The target is an ATP synthase F1 complex delta/epsilon subunit N-terminal domain-containing protein from the Terrabacteria group.

Here is its sequence: MDGIKVKVFDIRNGMRVYDNIKIIRIISKDYNLLIMKDYLPIIGEIEGSVDIKNDVVNESFKNIKAFYMNSDNVFNLMIKEG

And here is our starting minibinder: MKKKKEEEELDEEDEKILTELFNAIFELFGAFHKAAKKFSKKDKKKANKAMDLLIELEYEVRKRLKKEKKKKKKKKK

In silico complex, binder last:
């Protein structure tokens, strides 16, 4: 629909899909990044937290070690846990 | 309460194989990240599409195998 499709992949919890995400906040001591609709293609690594939000969803993945990719309003987050 | 829903358990061998697949996908994701400074925007789009497909594959296979195990268990009447 409108926004970002976020897919979160975790060995323990499998895949979780969140539709219509408006804001993705990537927070670490090394950098902070705000991803919104139509953000440019990016591949990154995060040791810290990732927050995802829309009018209904407000999820926070704290104390994670993960890789992420974003392009064409699809955000893939793969969590190592650890 | 733990958010560990009703666990549809794979047998031990299937779980090991799918975990190995998950870990291989994670390693590839890391390799793309390491190579990302050499990637154009077009390359990063391709990388994300490739990872999306691989993750979907692992998920769909895992989901299907769990569903088949659950169906087999219910059909043993």
């Amino acid at each position: 629909m409108d926004g970002i499709k976020v897919k979160v992949f975790d060995i323990r919890n499998g895949m979780r899909v969140y539709d219509n995400i408006k804001i993705i906040r990537i927070i670490s001591k090394d950098y902070n990044l705000l991803i919104m609709k139509d953000y440019l293609p990016i591949i990154g690594e995060i040791e810290g937290s990732v927050d995802i939000k829309n009018d209904v969803v407000n999820e926070s993945f704290k104390n994670i070690k993960a890789f992420y990719m974003n392009s064409d309003n699809v955000f893939n987050l793969m969590i190592k846990e650890g | 309460m733990k958010k560990k829903k009703e666990e549809e358990e794979l047998d031990e061998e299937d779980e090991k194989i799918l975990t190995e697949l998950f870990n291989a996908i994670f390693e590839l994701f890391g390799a793309f990240h390491k190579a990302a400074k050499k990637f154009s925007k077009k390359d990063k789009k391709k990388a994300n599409k490739a990872m999306d497909l691989l993750i979907e594959l692992e998920y769909e296979v895992r989901k299907r195998l769990k569903k088949e195990k659950k169906k087999k268990k219910k059909k043993k009447k």

Every structure and outcome here comes from computation, and nothing is measured.

We begin with F26→Y and F29→Y in the binder's first helix, and the predicted complex is looser than with the starting design. Both tyrosines keep the old contacts, including the target's F67 and M78, so an added hydroxyl may sit poorly on this greasy surface. The start remains our working design.

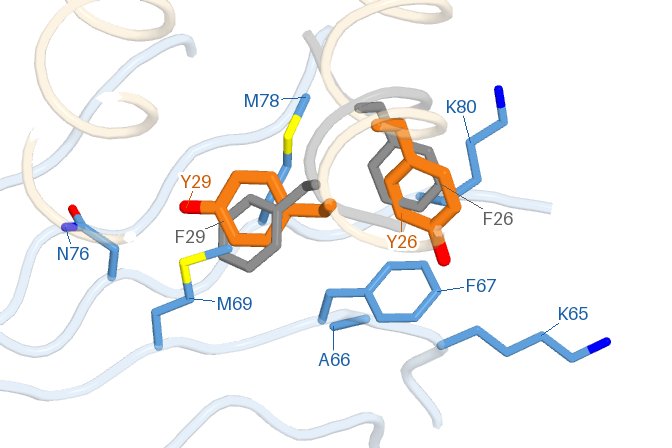
F26→Y and F29→Y near target F67, M69 and M78, with old side chains gray, new ones orange and target residues blue. Only one of the repeated predictions is pictured each time, with dashes for its possible hydrogen bonds; the text follows the consensus of the predictions, so the two can differ.

Next come G30→Y and K44→W, and the computed outcome is a large loss of binding. The glycine grazes target F67, and the lysine lies against target P41 and I43. Two bulky rings may not fit, but the variant cannot be placed reliably, so that is a guess. We keep neither.

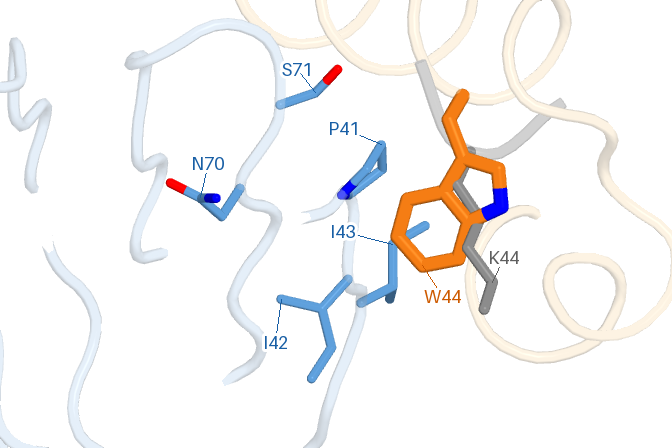
K44→W near target P41, I42 and I43.

The variant with I25→F and F39→S is predicted to bind far less tightly than the working design. The original residues make hydrophobic contacts with target M78 and I43, respectively. Without a trustworthy pose we cannot say what replaces them, and we drop the pair.

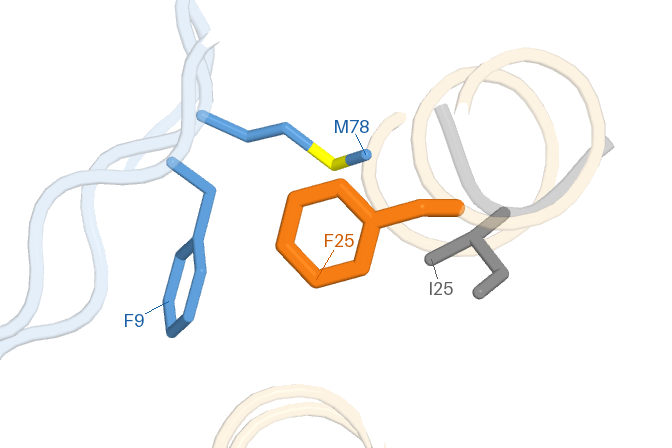
I25→F near target F9 and M78, with the variant laid onto the earlier pose.

Now F29→K and G30→N: predicted binding sharply down. Binder F29 lies across target F67, Y68, M69 and M78, whereas neither new residue holds a lasting contact, and the binder sits differently. A charge probably suits that hydrophobic patch badly, though the asparagine may contribute. Both are discarded.

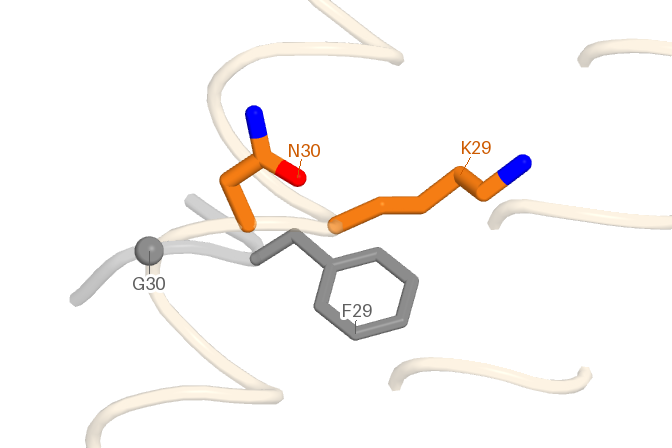
F29→K and G30→N, with the old binder laid onto the new pose and no target residue near enough to draw.

With F22→Y and E56→D, the modelled complex is about as tight as before. The tyrosine stays against target I11 and M78 and adds hydrogen bonds to the backbone of target F9 and I79. The shorter acid keeps the salt bridge to target K7 but leaves M15. These effects may cancel, or both be small; the working design stands.

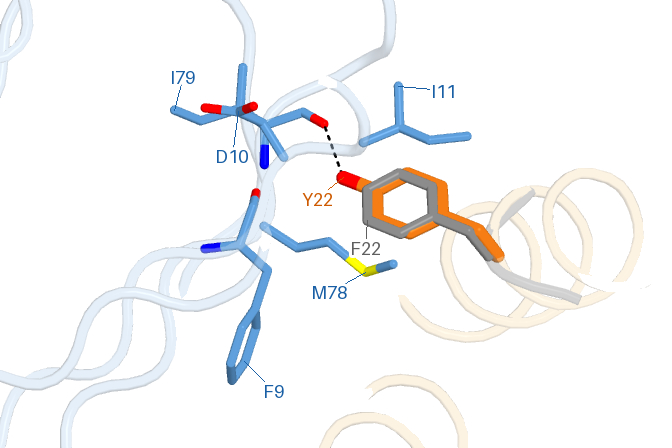
F22→Y among target F9, I11, M78 and I79.

The next step makes N48→H and I55→F in the second helix, and the outcome is a predicted gain in binding. Like the asparagine, the histidine hydrogen-bonds to target S71 and N76, but its packing extends beyond M69 to N70, S71, V74 and N76. Where the isoleucine meets only target F9, the phenylalanine also reaches K7, M15, N76, L77 and M78. The rings plausibly cover these strands more fully. We cannot divide the credit, and both enter the working design.

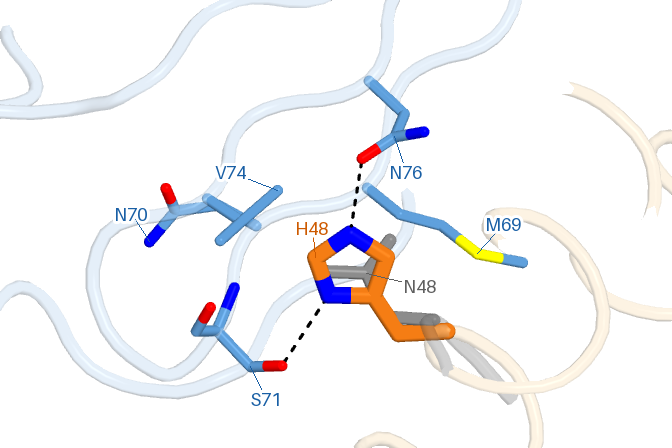
N48→H near target M69, S71, V74 and N76.

The G30→M and Y59→R variant is expected to bind much less tightly than this new working design. Methionine rests on target F67, and arginine keeps the tyrosine's contact with target M15. Elsewhere, binder D52 and F55 lose packing against target K7 and L77, respectively. The contacts hardly explain so large a drop, and we leave both changes behind.

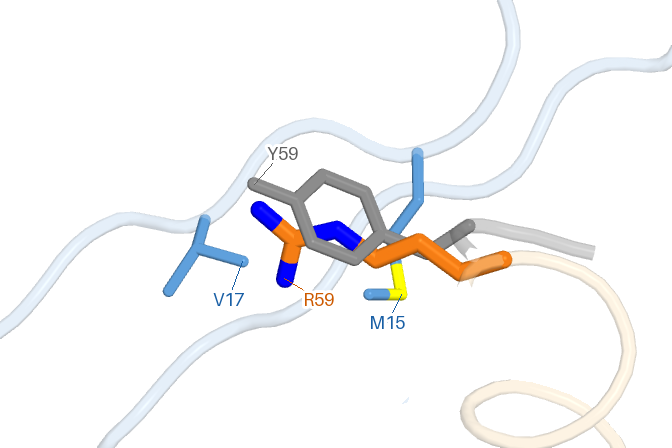
Y59→R beside target M15 and V17.

K44→L and D52→S on the binder: computed binding down. Leucine keeps the lysine's contacts with target P41 and I43. Serine still hydrogen-bonds to target N76 but gives up the salt bridge to K7, and binder H48 loses its bond to target N76. Those polar losses may be the cost. We take neither change.

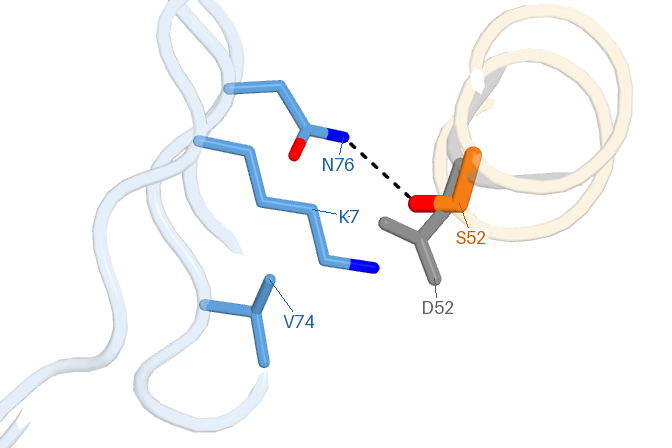
D52→S near target K7, V74 and N76.

With I25→L and F29→W, the predicted complex is far looser. Leucine loses the isoleucine's hold on target F9 and M78. Tryptophan keeps the old ring's partners and adds target N76, while binder F55 loses target M15, N76 and L77. Perhaps the larger ring crowds its neighbour; the pair is set aside.

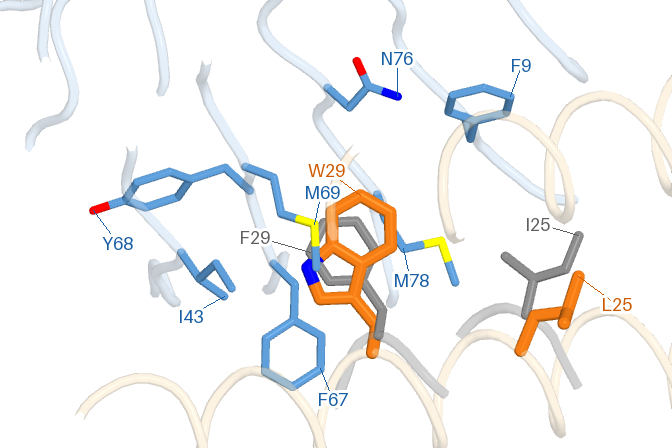
F29→W and I25→L near target F9, F67, N76 and M78.

For F55→Y and E58→Q, the outcome is a large predicted loss. Both original residues touch target F9, with binder F55 closely surrounded. A hydroxyl could be hard to accommodate there, but no dependable pose emerges to tell us. The working design is unchanged.

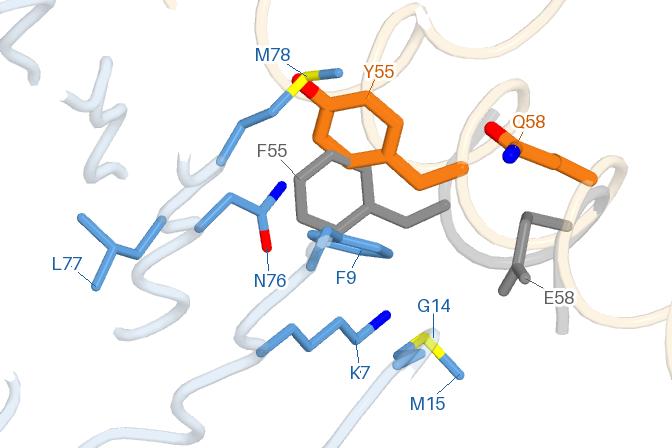
F55→Y and E58→Q near target F9, M15 and M78.

The variant carrying F32→L and K44→L is predicted to bind more tightly. L32 keeps the ring's contact with target M69, and L44 adds target I42 to P41 and I43. Target I43 also gains binder F29 while losing binder A36 and F39. Leucines may fit this hydrophobic region more snugly, although K44→L also appeared in a losing pair, so the accompanying change matters. We carry both forward.

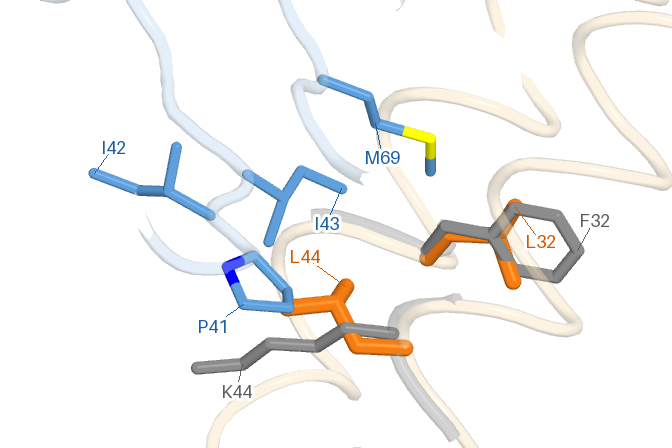
K44→L and F32→L near target P41, I42, I43 and M69.

Then K4→V and F26→H: predicted binding down. Binder position 4 makes no lasting contact either way. Histidine touches target F67, M78 and K80 just as phenylalanine does, so its greater polarity is a plausible cause. Neither change stays.

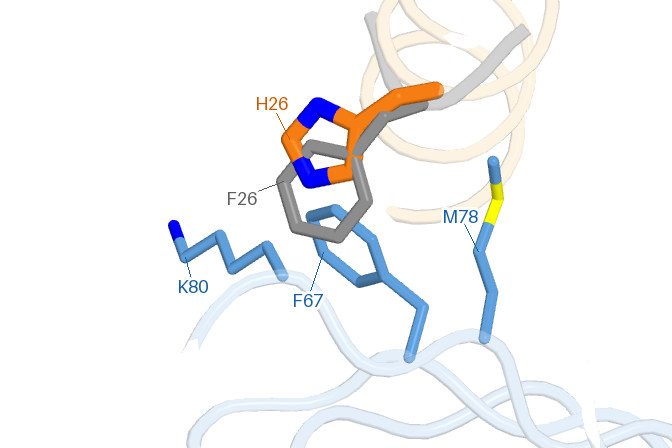
F26→H beside target F67, M78 and K80.

With F26→A and E56→R, the modelled complex is looser. Alanine only brushes target F67 and M78, and arginine replaces the salt bridge to target K7 with a nearby like charge. Lost packing and repulsion could each contribute, and we discard both.

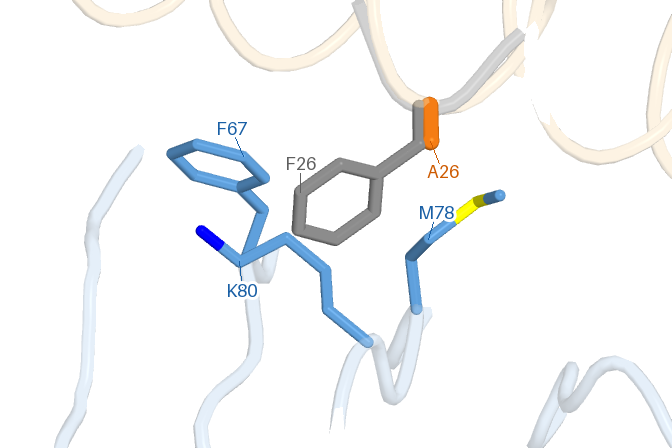
F26→A near target F67, M78 and K80.

The computed outcome of F26→M and F29→L is no real change in binding. Methionine retains target F67, M78 and K80, and leucine keeps all the old partners except target Y68. Hydrophobic character seems to matter more here than an aromatic ring. With nothing gained, the phenylalanines stay.

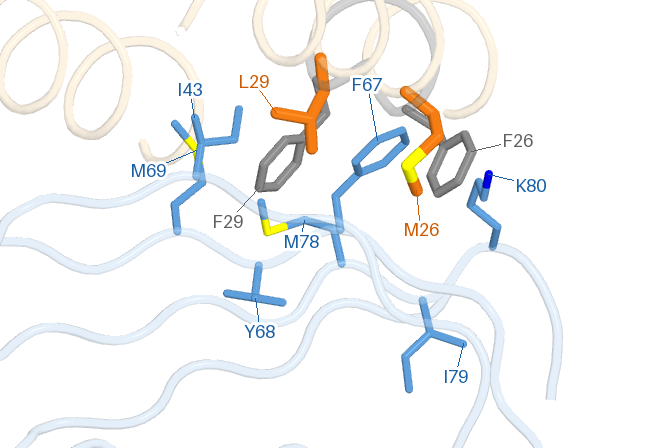
F29→L and F26→M near target I43, F67, M69 and M78.

The F26→Y and F55→K variant is expected to bind far less tightly. Tyrosine keeps the old contacts and adds target A66. Lysine touches target F9 and M15 and hydrogen-bonds to N76, but loses K7, L77 and M78. That bond probably cannot repay putting a charge in a largely greasy site. We keep neither.

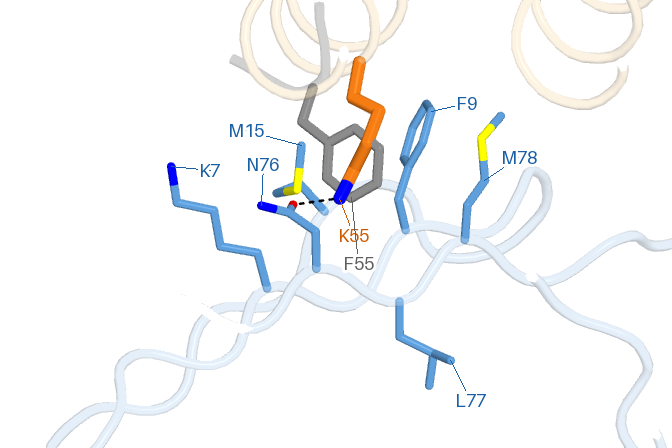
F55→K among target K7, F9, M15 and N76.

F22→Y and H33→I on the binder: modelled binding down. Tyrosine again bonds to the target backbone, while isoleucine keeps the histidine's contacts with target I43, G44 and F67. Binder L32 loses target M69. Since F22→Y was earlier part of a neutral pair, suspicion leans toward H33→I, without proof. Both are dropped.

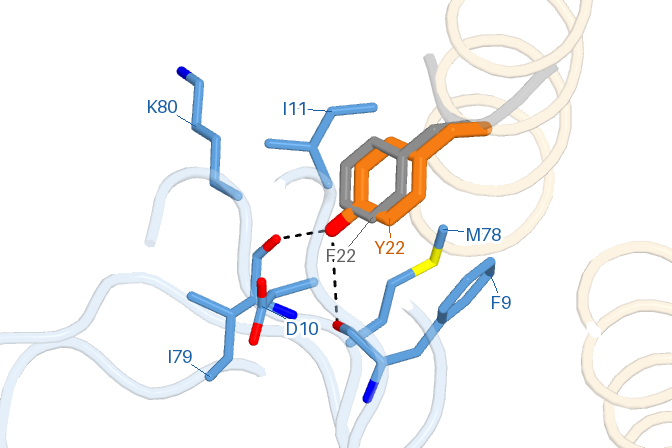
F22→Y near target F9, D10, I11 and I79.

With F26→Y and F55→L, the predicted complex is about as tight as with the working design, which we retain. Tyrosine again adds target A66, and leucine holds target F9, N76 and M78, a smaller footprint than the ring's. This variant differs from the F26→Y, F55→K one only at position 55, so leucine fares much better there than lysine, presumably because it is nonpolar.

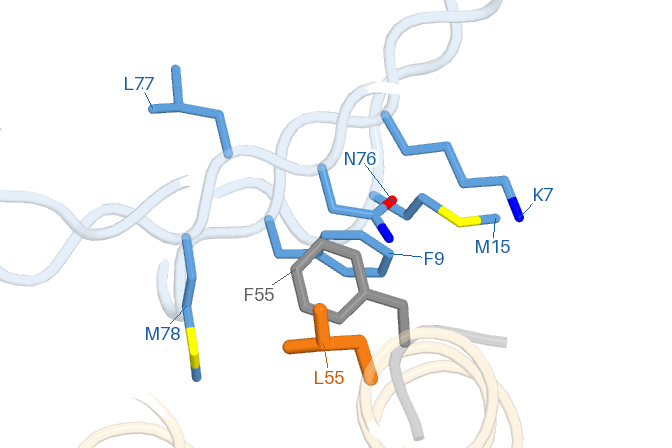
F55→L among target F9, N76 and M78.

For H48→A and E58→D, the outcome is a large loss of predicted binding. Aspartate still touches target F9, but alanine keeps only target M69, giving up packing on N70, S71 and V74 and hydrogen bonds to S71 and N76. That missing network is the likelier cause, and neither change is kept.

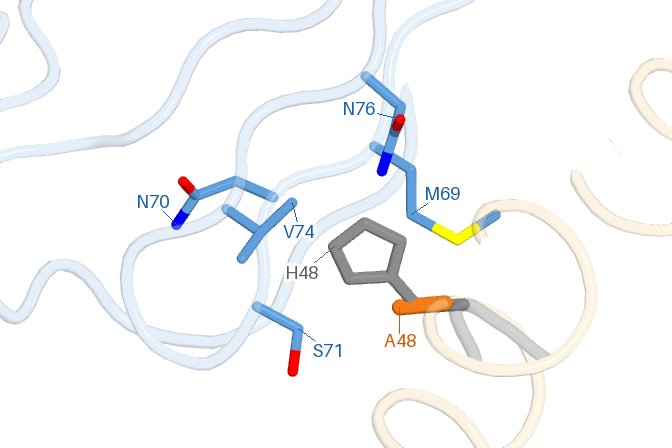
H48→A near target M69, S71, V74 and N76.

The best design overall thus carries N48→H, I55→F, F32→L and K44→L. It is predicted to bind better than the start, with a confidently modelled interface.

Here is its sequence: MKKKKEEEELDEEDEKILTELFNAIFELFGALHKAAKKFSKKDLKKAHKAMDLLFELEYEVRKRLKKEKKKKKKKKK

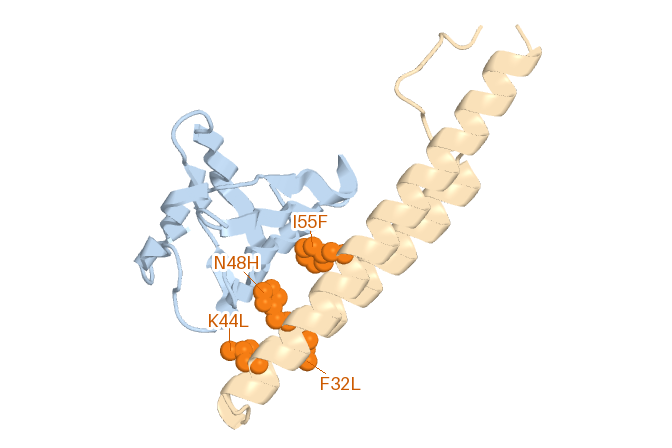
The final complex, with the target pale blue, the binder pale orange and side chains that differ from the start as orange spheres.

So what does this target want? The predictions favor two helices laying hydrophobic side chains across its strands. Binder F22, I25, F26 and F29 cover the patch around target F9, F67, M69 and M78, with methionine at 26 and leucine at 29 tolerated together. Leucines at binder 32 and 44 are favored as a pair, and position 55 suits phenylalanine or leucine.

Beside that core, the predictions favor keeping binder H33 against target I43 and F67, binder H48 bonded to target S71 and N76, and acids at binder 52 and 56 facing target K7.

They disfavor lysine or tyrosine at binder 29 and 55, tryptophan at 29 and 44, alanine or histidine at 26, alanine at 48, and every replacement tried for I25 and G30. Because the changes all come in pairs, most of these warnings remain inferences about any single residue.